# Reading a minibinder's interface with UPF0235 protein A7E78_12560

Target sequence: MSPYLQGCEDGVVISIYVQPRASKNEVVGLLGEELKLRLTSPPVEGAANKLCREFLAKLLGVAKGQVSLVSGEKSRHKRLLVRGLTSDRARHILEG

Starting binder sequence: MSAREEREWLRAAFERAARAVIRRHPEVGGIVEEAIALVRRASREPGPDRDVAEDLAWAALYAHLPPDEAERYFDAVVVEYMRELRR

Predicted starting complex, target first:
């Protein structure tokens, strides 16, 4: 069981920790119970949230509209819902 | 719990986390002590929230260390803080 994934009726909620101002977008690994992502965005709230949704959608093979921010709009600690994806499938993609 | 009580609880948890980092990484003790002092100064208001405490730790570490090194110690602070917040 991956601590950063929680399955729900609509899909999967992913708990992430965002490091902004990175040289490239990448999945780093676990940081505590969250998945650490490095993102190239400046620390401007909207830019980081948009890039996070875009990067996760690309990684998971879903449309950007399937990814929505559940919490953490102004925080490095964010939770995102990915609709139409199971936690098992997300784990396979993110850890496989 | 009131907002003031929650903020003071968050500050106390941060200080415990920071002390754990100092114990394991004494080489950055002075820098992490600076972060504790910054968080204490911010507590003249209803104590800092988690993000503010983390921002102050981030500021202290990145002011004194190369980015890759600062990131390693900052990650340790974040992990310890999450651990303390579950207590």
């Amino acid at each position: 069981m991956s601590p950063y994934l929680q399955g729900c009726e609509d899909g999967v909620v992913i708990s992430i920790y965002v490091q902004p101002r990175a040289s490239k977008n990448e999945v780093v690994g676990l940081l505590g119970e969250e998945l650490k992502l490095r993102l190239t965005s400046p620390p401007v709230e909207g830019a980081a949230n948009k890039l996070c949704r875009e990067f996760l959608a690309k990684l998971l093979g879903v449309a950007k509209g399937q990814v929505s921010l559940v919490s953490g709009e102004k925080s490095r600690h964010k939770r995102l819902l990915v609709r139409g994806l199971t936690s098992d499938r997300a784990r396979h993609i993110l850890e496989g | 719990m009131s907002a003031r009580e929650e903020r003071e609880w968050l500050r106390a948890a941060f200080e415990r986390a920071a002390r754990a980092v100092i114990r394991r990484h004494p080489e950055v003790g002075g820098i992490v002590e600076e972060a504790i002092a910054l968080v204490r100064r911010a507590s003249r208001e209803p104590g800092p929230d988690r993000d503010v405490a983390e921002d102050l730790a981030w500021a202290a570490l990145y002011a004194h260390l190369p980015p890759d090194e600062a990131e390693r110690y900052f990650d340790a602070v974040v992990v310890e803080y999450m651990r303390e917040l579950r207590r």

The target is the bacterial UPF0235 protein A7E78_12560. Its site combines strand residues Tyr17, Gln19, Leu31, Glu34, Lys36, Arg38 and His77 with loop residues Gly32, Glu33, Ser75 and Arg76. The 87-residue minibinder faces this surface with helices 3 and 4.

All structures and binding effects described here are computed predictions, not laboratory measurements. Each variant mutates the incumbent, the best binder so far, and is compared with it.

## 1. Phe74Asn

The binder's Phe74, in helix 4, only grazes target Tyr17. Does Phe74Asn improve or worsen binding?

It worsens predicted binding greatly, and the starting design remains the incumbent. The variant cannot be placed reliably on the target. Such a light contact hardly explains the loss, though the ring may support the binder's own packing in a way that small, polar asparagine cannot.

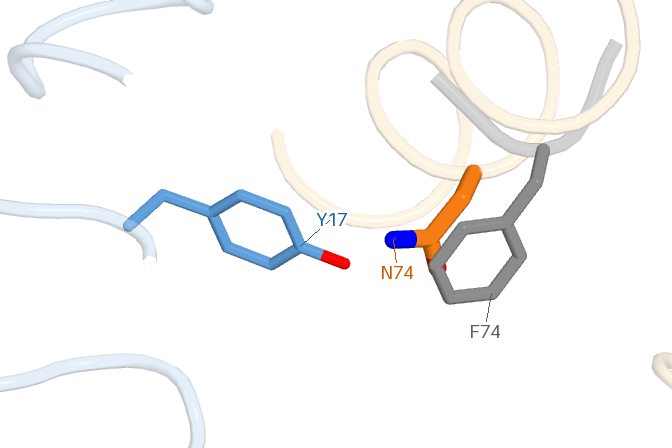
Phe74Asn is overlaid on the earlier pose near target Tyr17, with the old side chain gray, the new one orange and target residues blue. The close-ups each come from a single predicted structure, whose polar contacts are dashed; the discussion ignores those that don't recur across predictions.

## 2. Asp49Thr + Trp58Glu

The binder's Asp49 lies in a loop without lasting target contact, while Trp58 in helix 3 brushes target Gln19 and Arg76. Is Asp49Thr + Trp58Glu worth synthesizing for tighter binding?

Likely yes: the predicted gain is large, and both mutations are carried forward. Glu58 forms a salt bridge with target Arg76, while Thr49 still makes no steady contact. Elsewhere, binder Asp51 gains a hydrogen bond to that arginine's backbone, binder Phe74 packs against the arginine, and binder Val79 meets target Gly32. The new charge pair is a plausible cause, but neither mutation is tested alone.

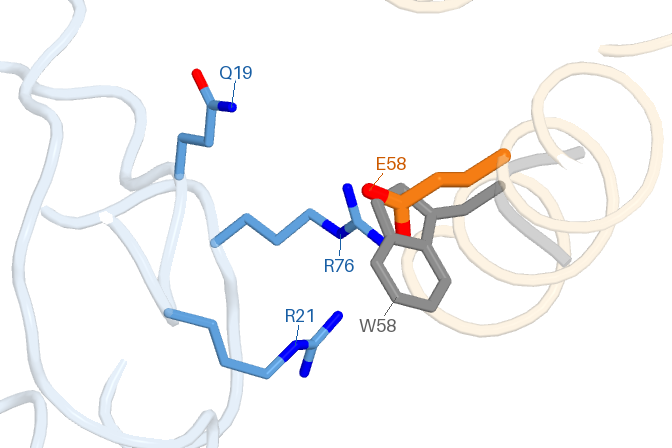
Trp58Glu is shown with target Gln19, Arg21 and Arg76.

## 3. Asp51Arg + Val78Ala

In binder helix 3, Asp51 rests against target Ser75 and hydrogen-bonds to it and to the Arg76 backbone. Val78, in helix 4, sits against target Tyr17 and Leu31. What is the verdict on Asp51Arg + Val78Ala?

It is highly detrimental in the prediction, and the incumbent stays. No dependable pose emerges. Arginine would bring positive charge near target Arg76, and alanine would cover less hydrophobic surface, so either could be responsible.

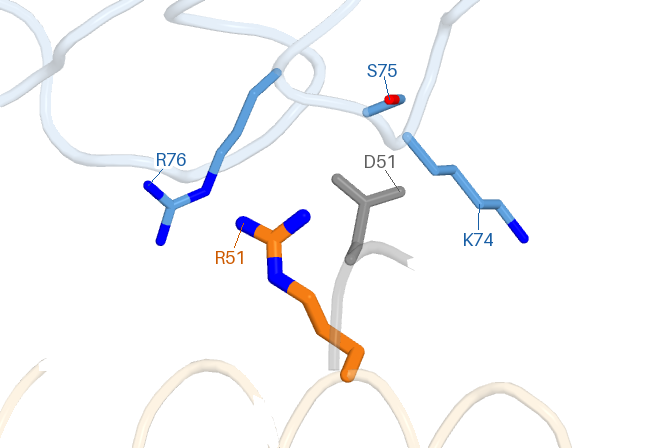
Asp51Arg is overlaid on the earlier pose beside target Lys74, Ser75 and Arg76.

## 4. Asp55Glu

Asp55, in binder helix 3, makes a salt bridge with target Arg76. How would you characterise the outcome of Asp55Glu?

Predicted binding improves, and this variant becomes the incumbent. Glu55 keeps the charge but only skims the arginine, and binder Phe74 loses its packing there too. These thinner contacts do not explain the gain. Glutamate generally suits a helix better than aspartate does, which may contribute.

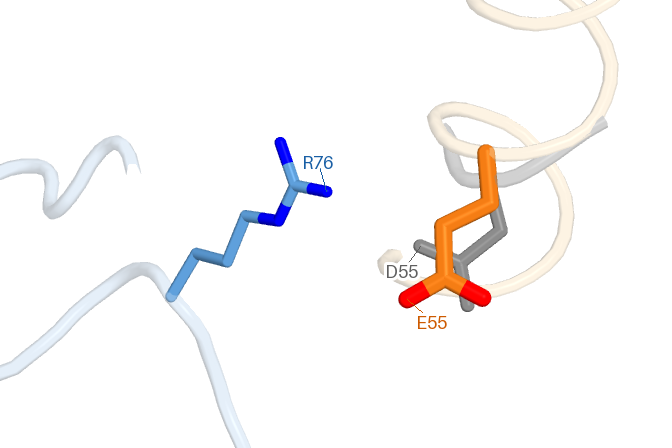
Asp55Glu is shown beside target Arg76.

## 5. Pro48Phe

Pro48 occupies a binder loop and has no persistent contact with the target. What verdict describes the consequence of Pro48Phe?

Improvement, according to the prediction, so Phe48 is kept. It has no steady target contact either, leaving the gain unexplained by the interface. Replacing proline frees the backbone, which might let the loop lead into helix 3 more comfortably.

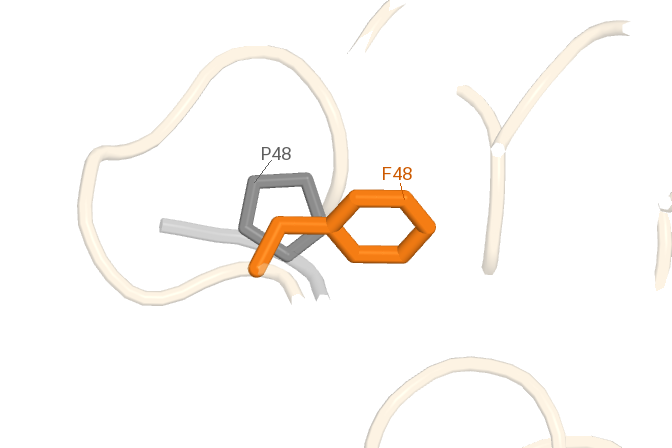
Pro48Phe is shown with no target residue near enough to draw.

## 6. Val79Ile + Arg86Asn

In binder helix 4, Val79 lies against target Leu31 and Gly32, and Arg86 packs against target Glu33 and forms a salt bridge with it. Does Val79Ile + Arg86Asn make a weaker binder?

Not weaker, just about equivalent as modelled, and neither mutation is kept. Ile79 touches the same residues as valine, and Asn86 hydrogen-bonds to target Glu33. The salt bridge seems dispensable, unless the two mutations offset each other.

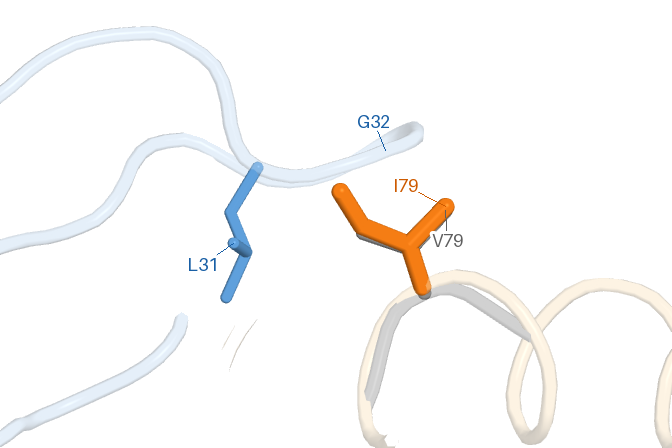
Val79Ile is shown with target Leu31 and Gly32.

## 7. Arg50Glu

Arg50, in binder helix 3, both leans on target His77 and hydrogen-bonds to it. Does Arg50Glu strengthen or weaken binding?

It weakens predicted binding, so Arg50 stays. Glu50 retains a hydrogen bond but not the packing. Binder Met82 shifts from target Gly32 and Glu33 toward Leu31 and His77, and binder Arg86 stops packing against target Glu33. Arginine's long side chain may provide a fit that a hydrogen bond alone cannot replace, although the charge reversal could also matter.

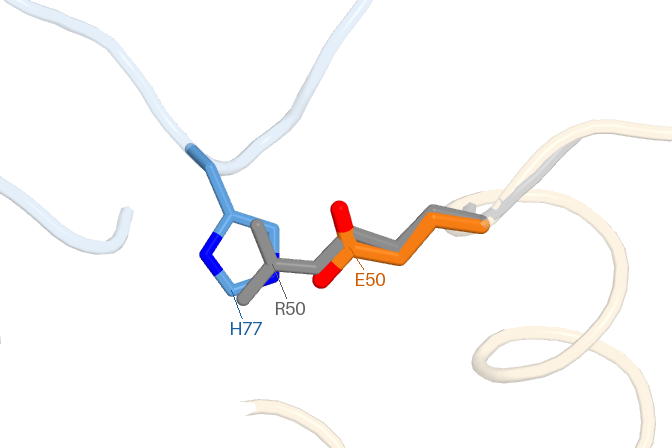
Arg50Glu is shown beside target His77.

## 8. Met82His

Met82, in binder helix 4, nestles against target Gly32, Glu33 and Glu34. Is Met82His worth making if the goal is tighter binding?

No, it is predicted to bind worse and is set aside. His82 makes only glancing contact with target Glu34, and binder Arg86 loses its packing against target Glu33. A rigid, polar ring probably follows this stretch of the target less well than flexible methionine.

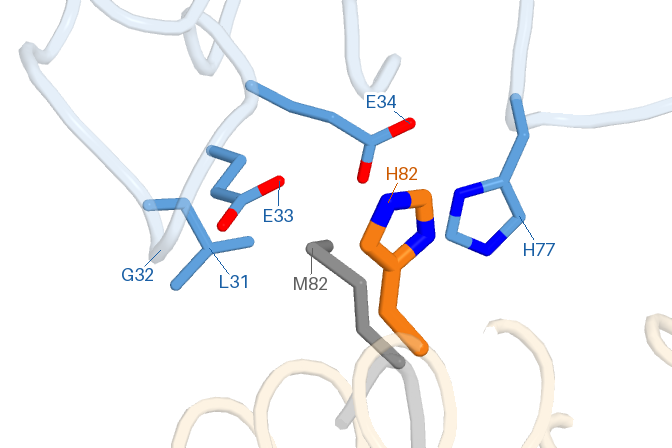
Met82His is shown with target Leu31, Gly32, Glu33, Glu34 and His77.

## 9. Glu54Leu

Glu54, in binder helix 3, hydrogen-bonds to target His77 and packs against it. What is your verdict on Glu54Leu?

The computed effect is severely detrimental, and the incumbent holds. There is no trustworthy pose to inspect. Leucine offers similar bulk, but its side chain cannot hydrogen-bond, which suggests that the histidine needs a polar partner here.

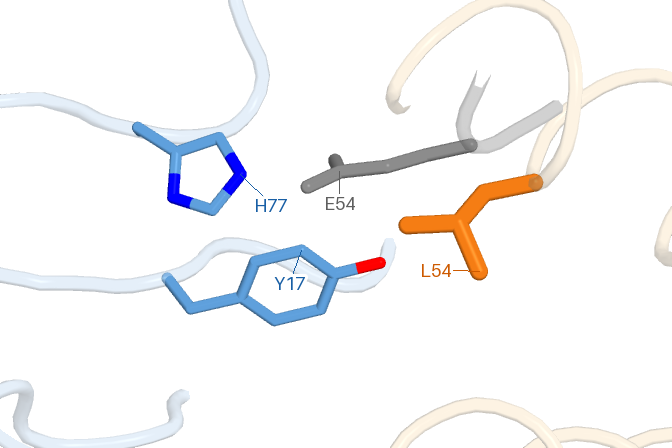
Glu54Leu is shown with target Tyr17 and His77.

## 10. Asp75Glu + Val78Met

In binder helix 4, Asp75 touches target Leu31 and forms a salt bridge with target Lys36, while Val78 covers target Tyr17 and Leu31. How does binding fare with Asp75Glu + Val78Met?

It is impaired in the prediction, and both mutations are dropped. The new residues keep their predecessors' contacts, but neighbouring binder Val79 comes away from target Leu31 and Gly32. One or both longer side chains may prop the helix off the surface, so a mutation's neighbours deserve checking too.

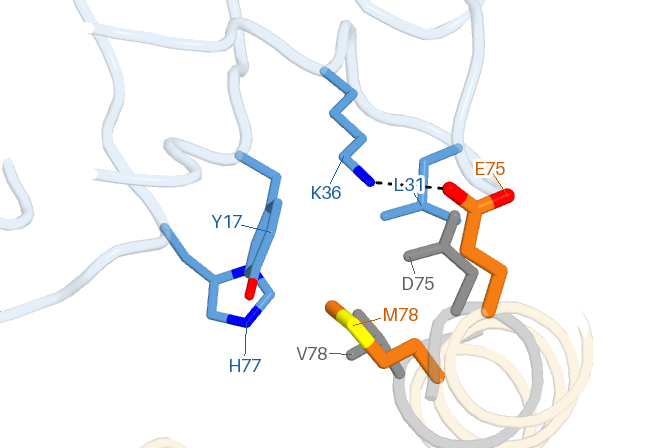
Asp75Glu + Val78Met is shown with target Tyr17, Leu31, Lys36 and His77.

## 11. Glu54Gln + Glu58Tyr

Along binder helix 3, Glu54 packs against and hydrogen-bonds to target His77, and Glu58 pairs with the charge of target Arg76. Which verdict sums up Glu54Gln + Glu58Tyr?

Decline, and a steep one in predicted binding, so the incumbent stands. Gln54 keeps a hydrogen bond without the packing, and Tyr58 lies against the arginine without a salt bridge. The binder also loses Arg50's hydrogen bond to target His77, Asp51's to the target backbone, and Val78's contact with target Leu31.

In exchange, binder Arg50 hydrogen-bonds to target Ser75, binder Glu55 bridges to target Arg76, and binder Glu71 touches target Gln19. Removing negative charge probably unsettles helix 3's fit, though each mutation's share is unknown.

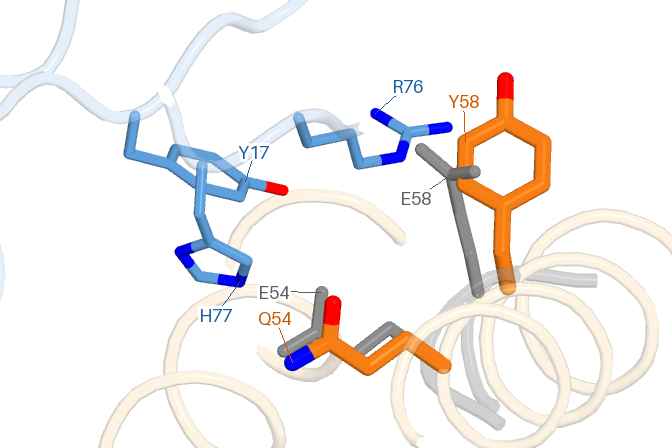
Glu54Gln + Glu58Tyr is shown with target Tyr17, Arg76 and His77.

## 12. Met82Lys

Binder Met82 reaches from helix 4 to target Gly32 and the acidic Glu33 and Glu34. Might Met82Lys make this a weaker binder?

Yes, weaker binding is predicted, and methionine is retained. Lys82 merely brushes the glutamates, and binder Arg86 no longer packs against target Glu33. Nearby opposite charges do not guarantee a salt bridge, and lysine seems to give up methionine's close fit for little return.

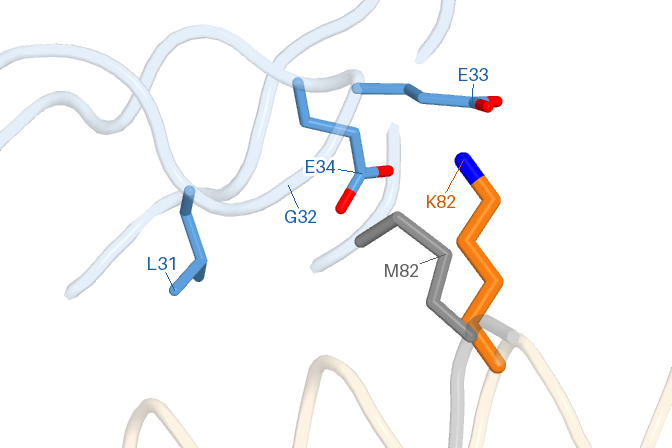
Met82Lys is shown with target Leu31, Gly32, Glu33 and Glu34.

## 13. Asp51Phe

From helix 3, binder Asp51 hydrogen-bonds to target Ser75 and the Arg76 backbone. Does Asp51Phe help or hurt binding?

It hurts predicted binding badly and is not kept. Phe51 packs against target Arg76, but the hydrogen bonds vanish. Binder Glu55 and Phe74 regain their salt bridge and packing, respectively, with that arginine, while binder Met82 and Arg86 lose packing against target Glu33. The added contacts apparently cannot replace aspartate's precise polar hold on the loop.

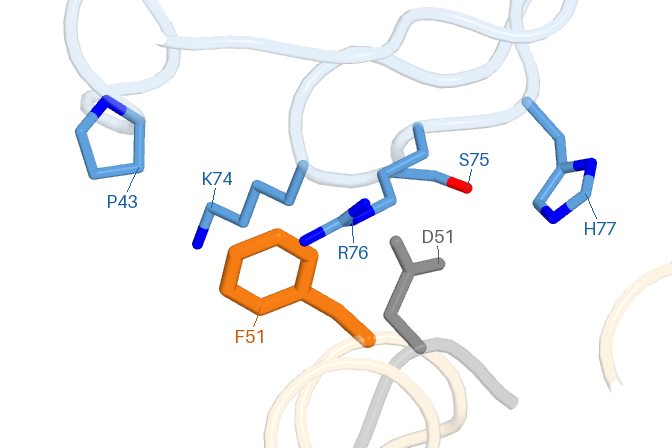
Asp51Phe is shown with target Pro43, Lys74, Ser75, Arg76 and His77.

## 14. Met82Arg

Binder Met82 lays an uncharged side chain from helix 4 along target Gly32, Glu33 and Glu34. Would Met82Arg be worth synthesizing for a tighter grip?

No, it is expected to bind far worse, and the incumbent remains. Arg82 does form a salt bridge with target Glu33 and packs there, but it loses methionine's other contacts, and binder Arg86 loses its own packing on that glutamate. Together with histidine and lysine, this suggests that a nonpolar fit matters more here than charge pairing.

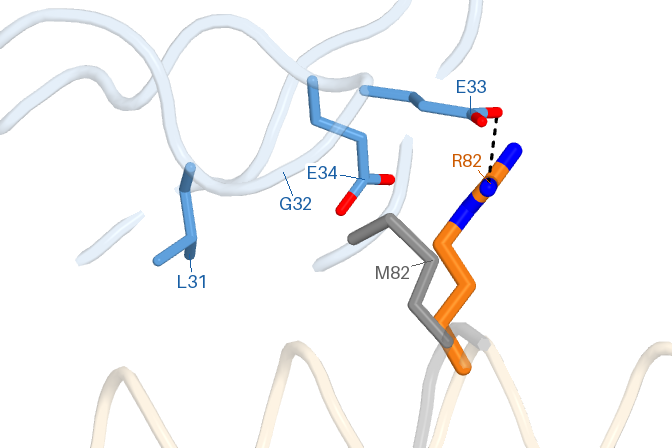
Met82Arg is shown with target Leu31, Gly32, Glu33 and Glu34.

## 15. Arg50Pro + Asp75Trp

Binder Arg50, in helix 3, holds target His77, while Asp75 in helix 4 meets target Leu31 and pairs with target Lys36. How would you judge Arg50Pro + Asp75Trp?

It is predicted to be strongly detrimental and is discarded. The binder finds no convincing placement. Proline removes arginine's reach and hydrogen bonding, while tryptophan trades a charge partner for considerable bulk. Either or both could disrupt docking.

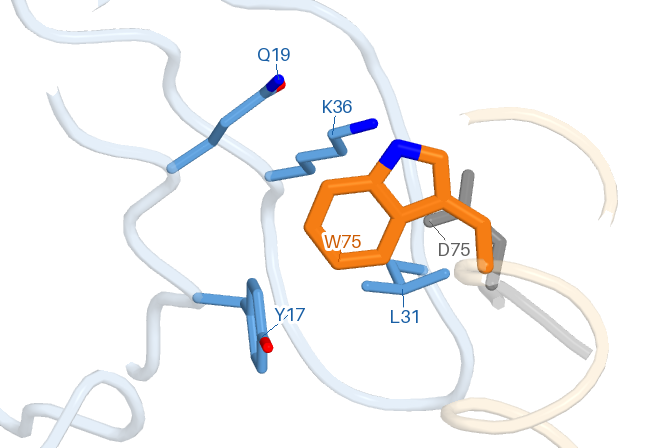
Asp75Trp is shown with target Tyr17, Gln19, Leu31 and Lys36.

## 16. His64Asn

His64 belongs to binder helix 3 and makes no sustained target contact. How would you describe binding after His64Asn?

Predicted binding is essentially unchanged, so the incumbent keeps His64. Asn64 does not engage the target either, and the position probably tolerates the swap because it lies outside the interface.

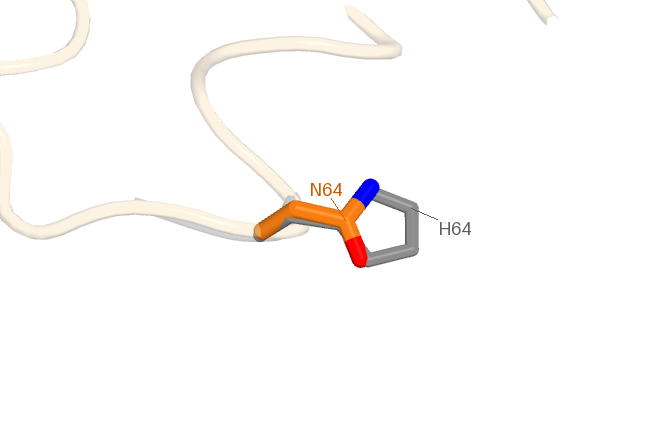
His64Asn is shown with no target residue close enough to include.

## 17. Arg50Phe + Asp51Tyr

In binder helix 3, Arg50 hydrogen-bonds to target His77, and Asp51 to target Ser75 and the Arg76 backbone. What follows from Arg50Phe + Asp51Tyr?

Decline, by a wide predicted margin, and the incumbent is unchanged. Phe50 rests on target His77 and Tyr51 on target Pro43, Val44 and Arg76, without the former hydrogen bonds. Binder Val78 leaves target Leu31, and binder Met82 trades target Gly32 and Glu33 for His77. Aromatic packing again seems a poor substitute for polar contacts, as with Asp51Phe, although these mutations' effects cannot be separated.

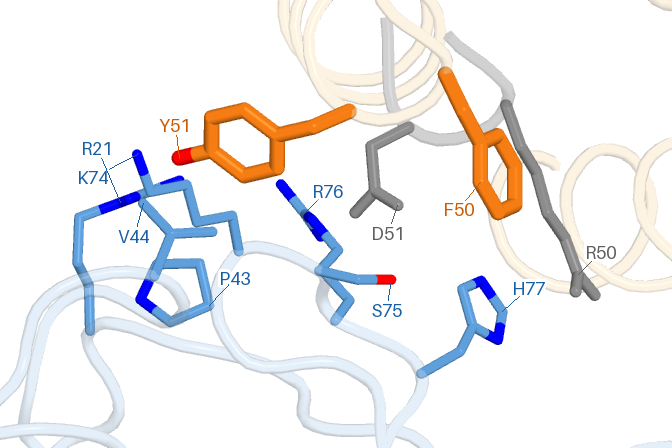
Arg50Phe + Asp51Tyr is shown with target Arg21, Pro43, Val44, Lys74, Ser75, Arg76 and His77.

## 18. Phe74His

Phe74, in binder helix 4, now lightly touches target Tyr17 and Arg76. Does Phe74His weaken the binder's hold?

No, the computed binding is about equivalent, and Phe74 stays. His74 makes the same faint contacts. Since asparagine fares so poorly in the starting design, an aromatic ring may be what this position needs.

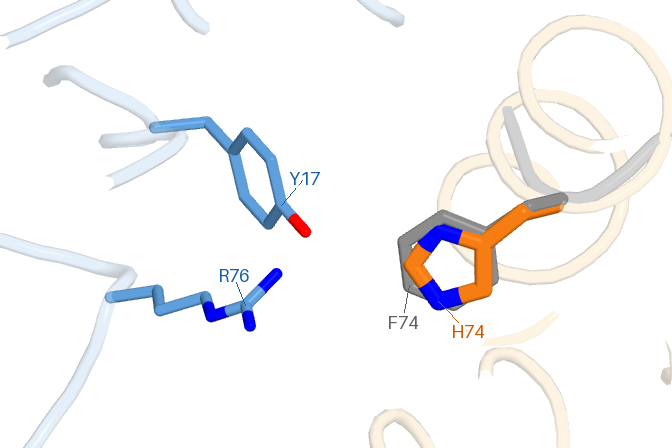
Phe74His is shown with target Tyr17 and Arg76.

## The resulting design and what the target wants

The best design overall is variant 5, which carries Pro48Phe + Asp49Thr + Asp55Glu + Trp58Glu. It is predicted to bind far better than the start, and its interface is modelled with confidence.

Final binder sequence: MSAREEREWLRAAFERAARAVIRRHPEVGGIVEEAIALVRRASREPGFTRDVAEELAEAALYAHLPPDEAERYFDAVVVEYMRELRR

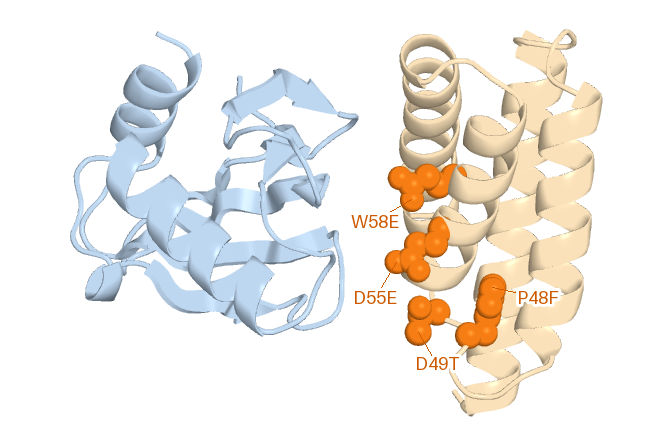
The whole final complex shows the target in pale blue, the binder in pale orange and the side chains that differ from the start as orange spheres.

On binder helix 3, the predictions favor polar partners for the target's Ser75, Arg76 and His77. The binder's short Asp51 hydrogen-bonds to the loop, its Glu58 pairs with the arginine, and its Arg50 and Glu54 combine hydrogen bonding with packing at the histidine. Binder Glu55 and Phe48 are also preferred, possibly for their effects on the binder's own structure.

On helix 4, the predictions favor close nonpolar packing beside acidic residues. The binder's compact Val78 and Val79 cover target Tyr17, Leu31 and Gly32, and its flexible Met82 follows target Gly32 through Glu34. Binder Asp75 pairs with target Lys36, and binder Glu71, never varied, with target Lys36 and Arg38. Binder position 74 accepts phenylalanine or histidine, and Val79Ile + Arg86Asn is tolerated as a pair.

The predictions disfavor hydrophobic replacements for binder Asp51 or Glu54, glutamate at 50, asparagine at 74, and histidine or a positive side chain at 82. They also count against neutralizing 54 and 58 together or lengthening 75 and 78 together. Even a new salt bridge or aromatic contact can come with weaker predicted binding when existing hydrogen bonds or packing are lost.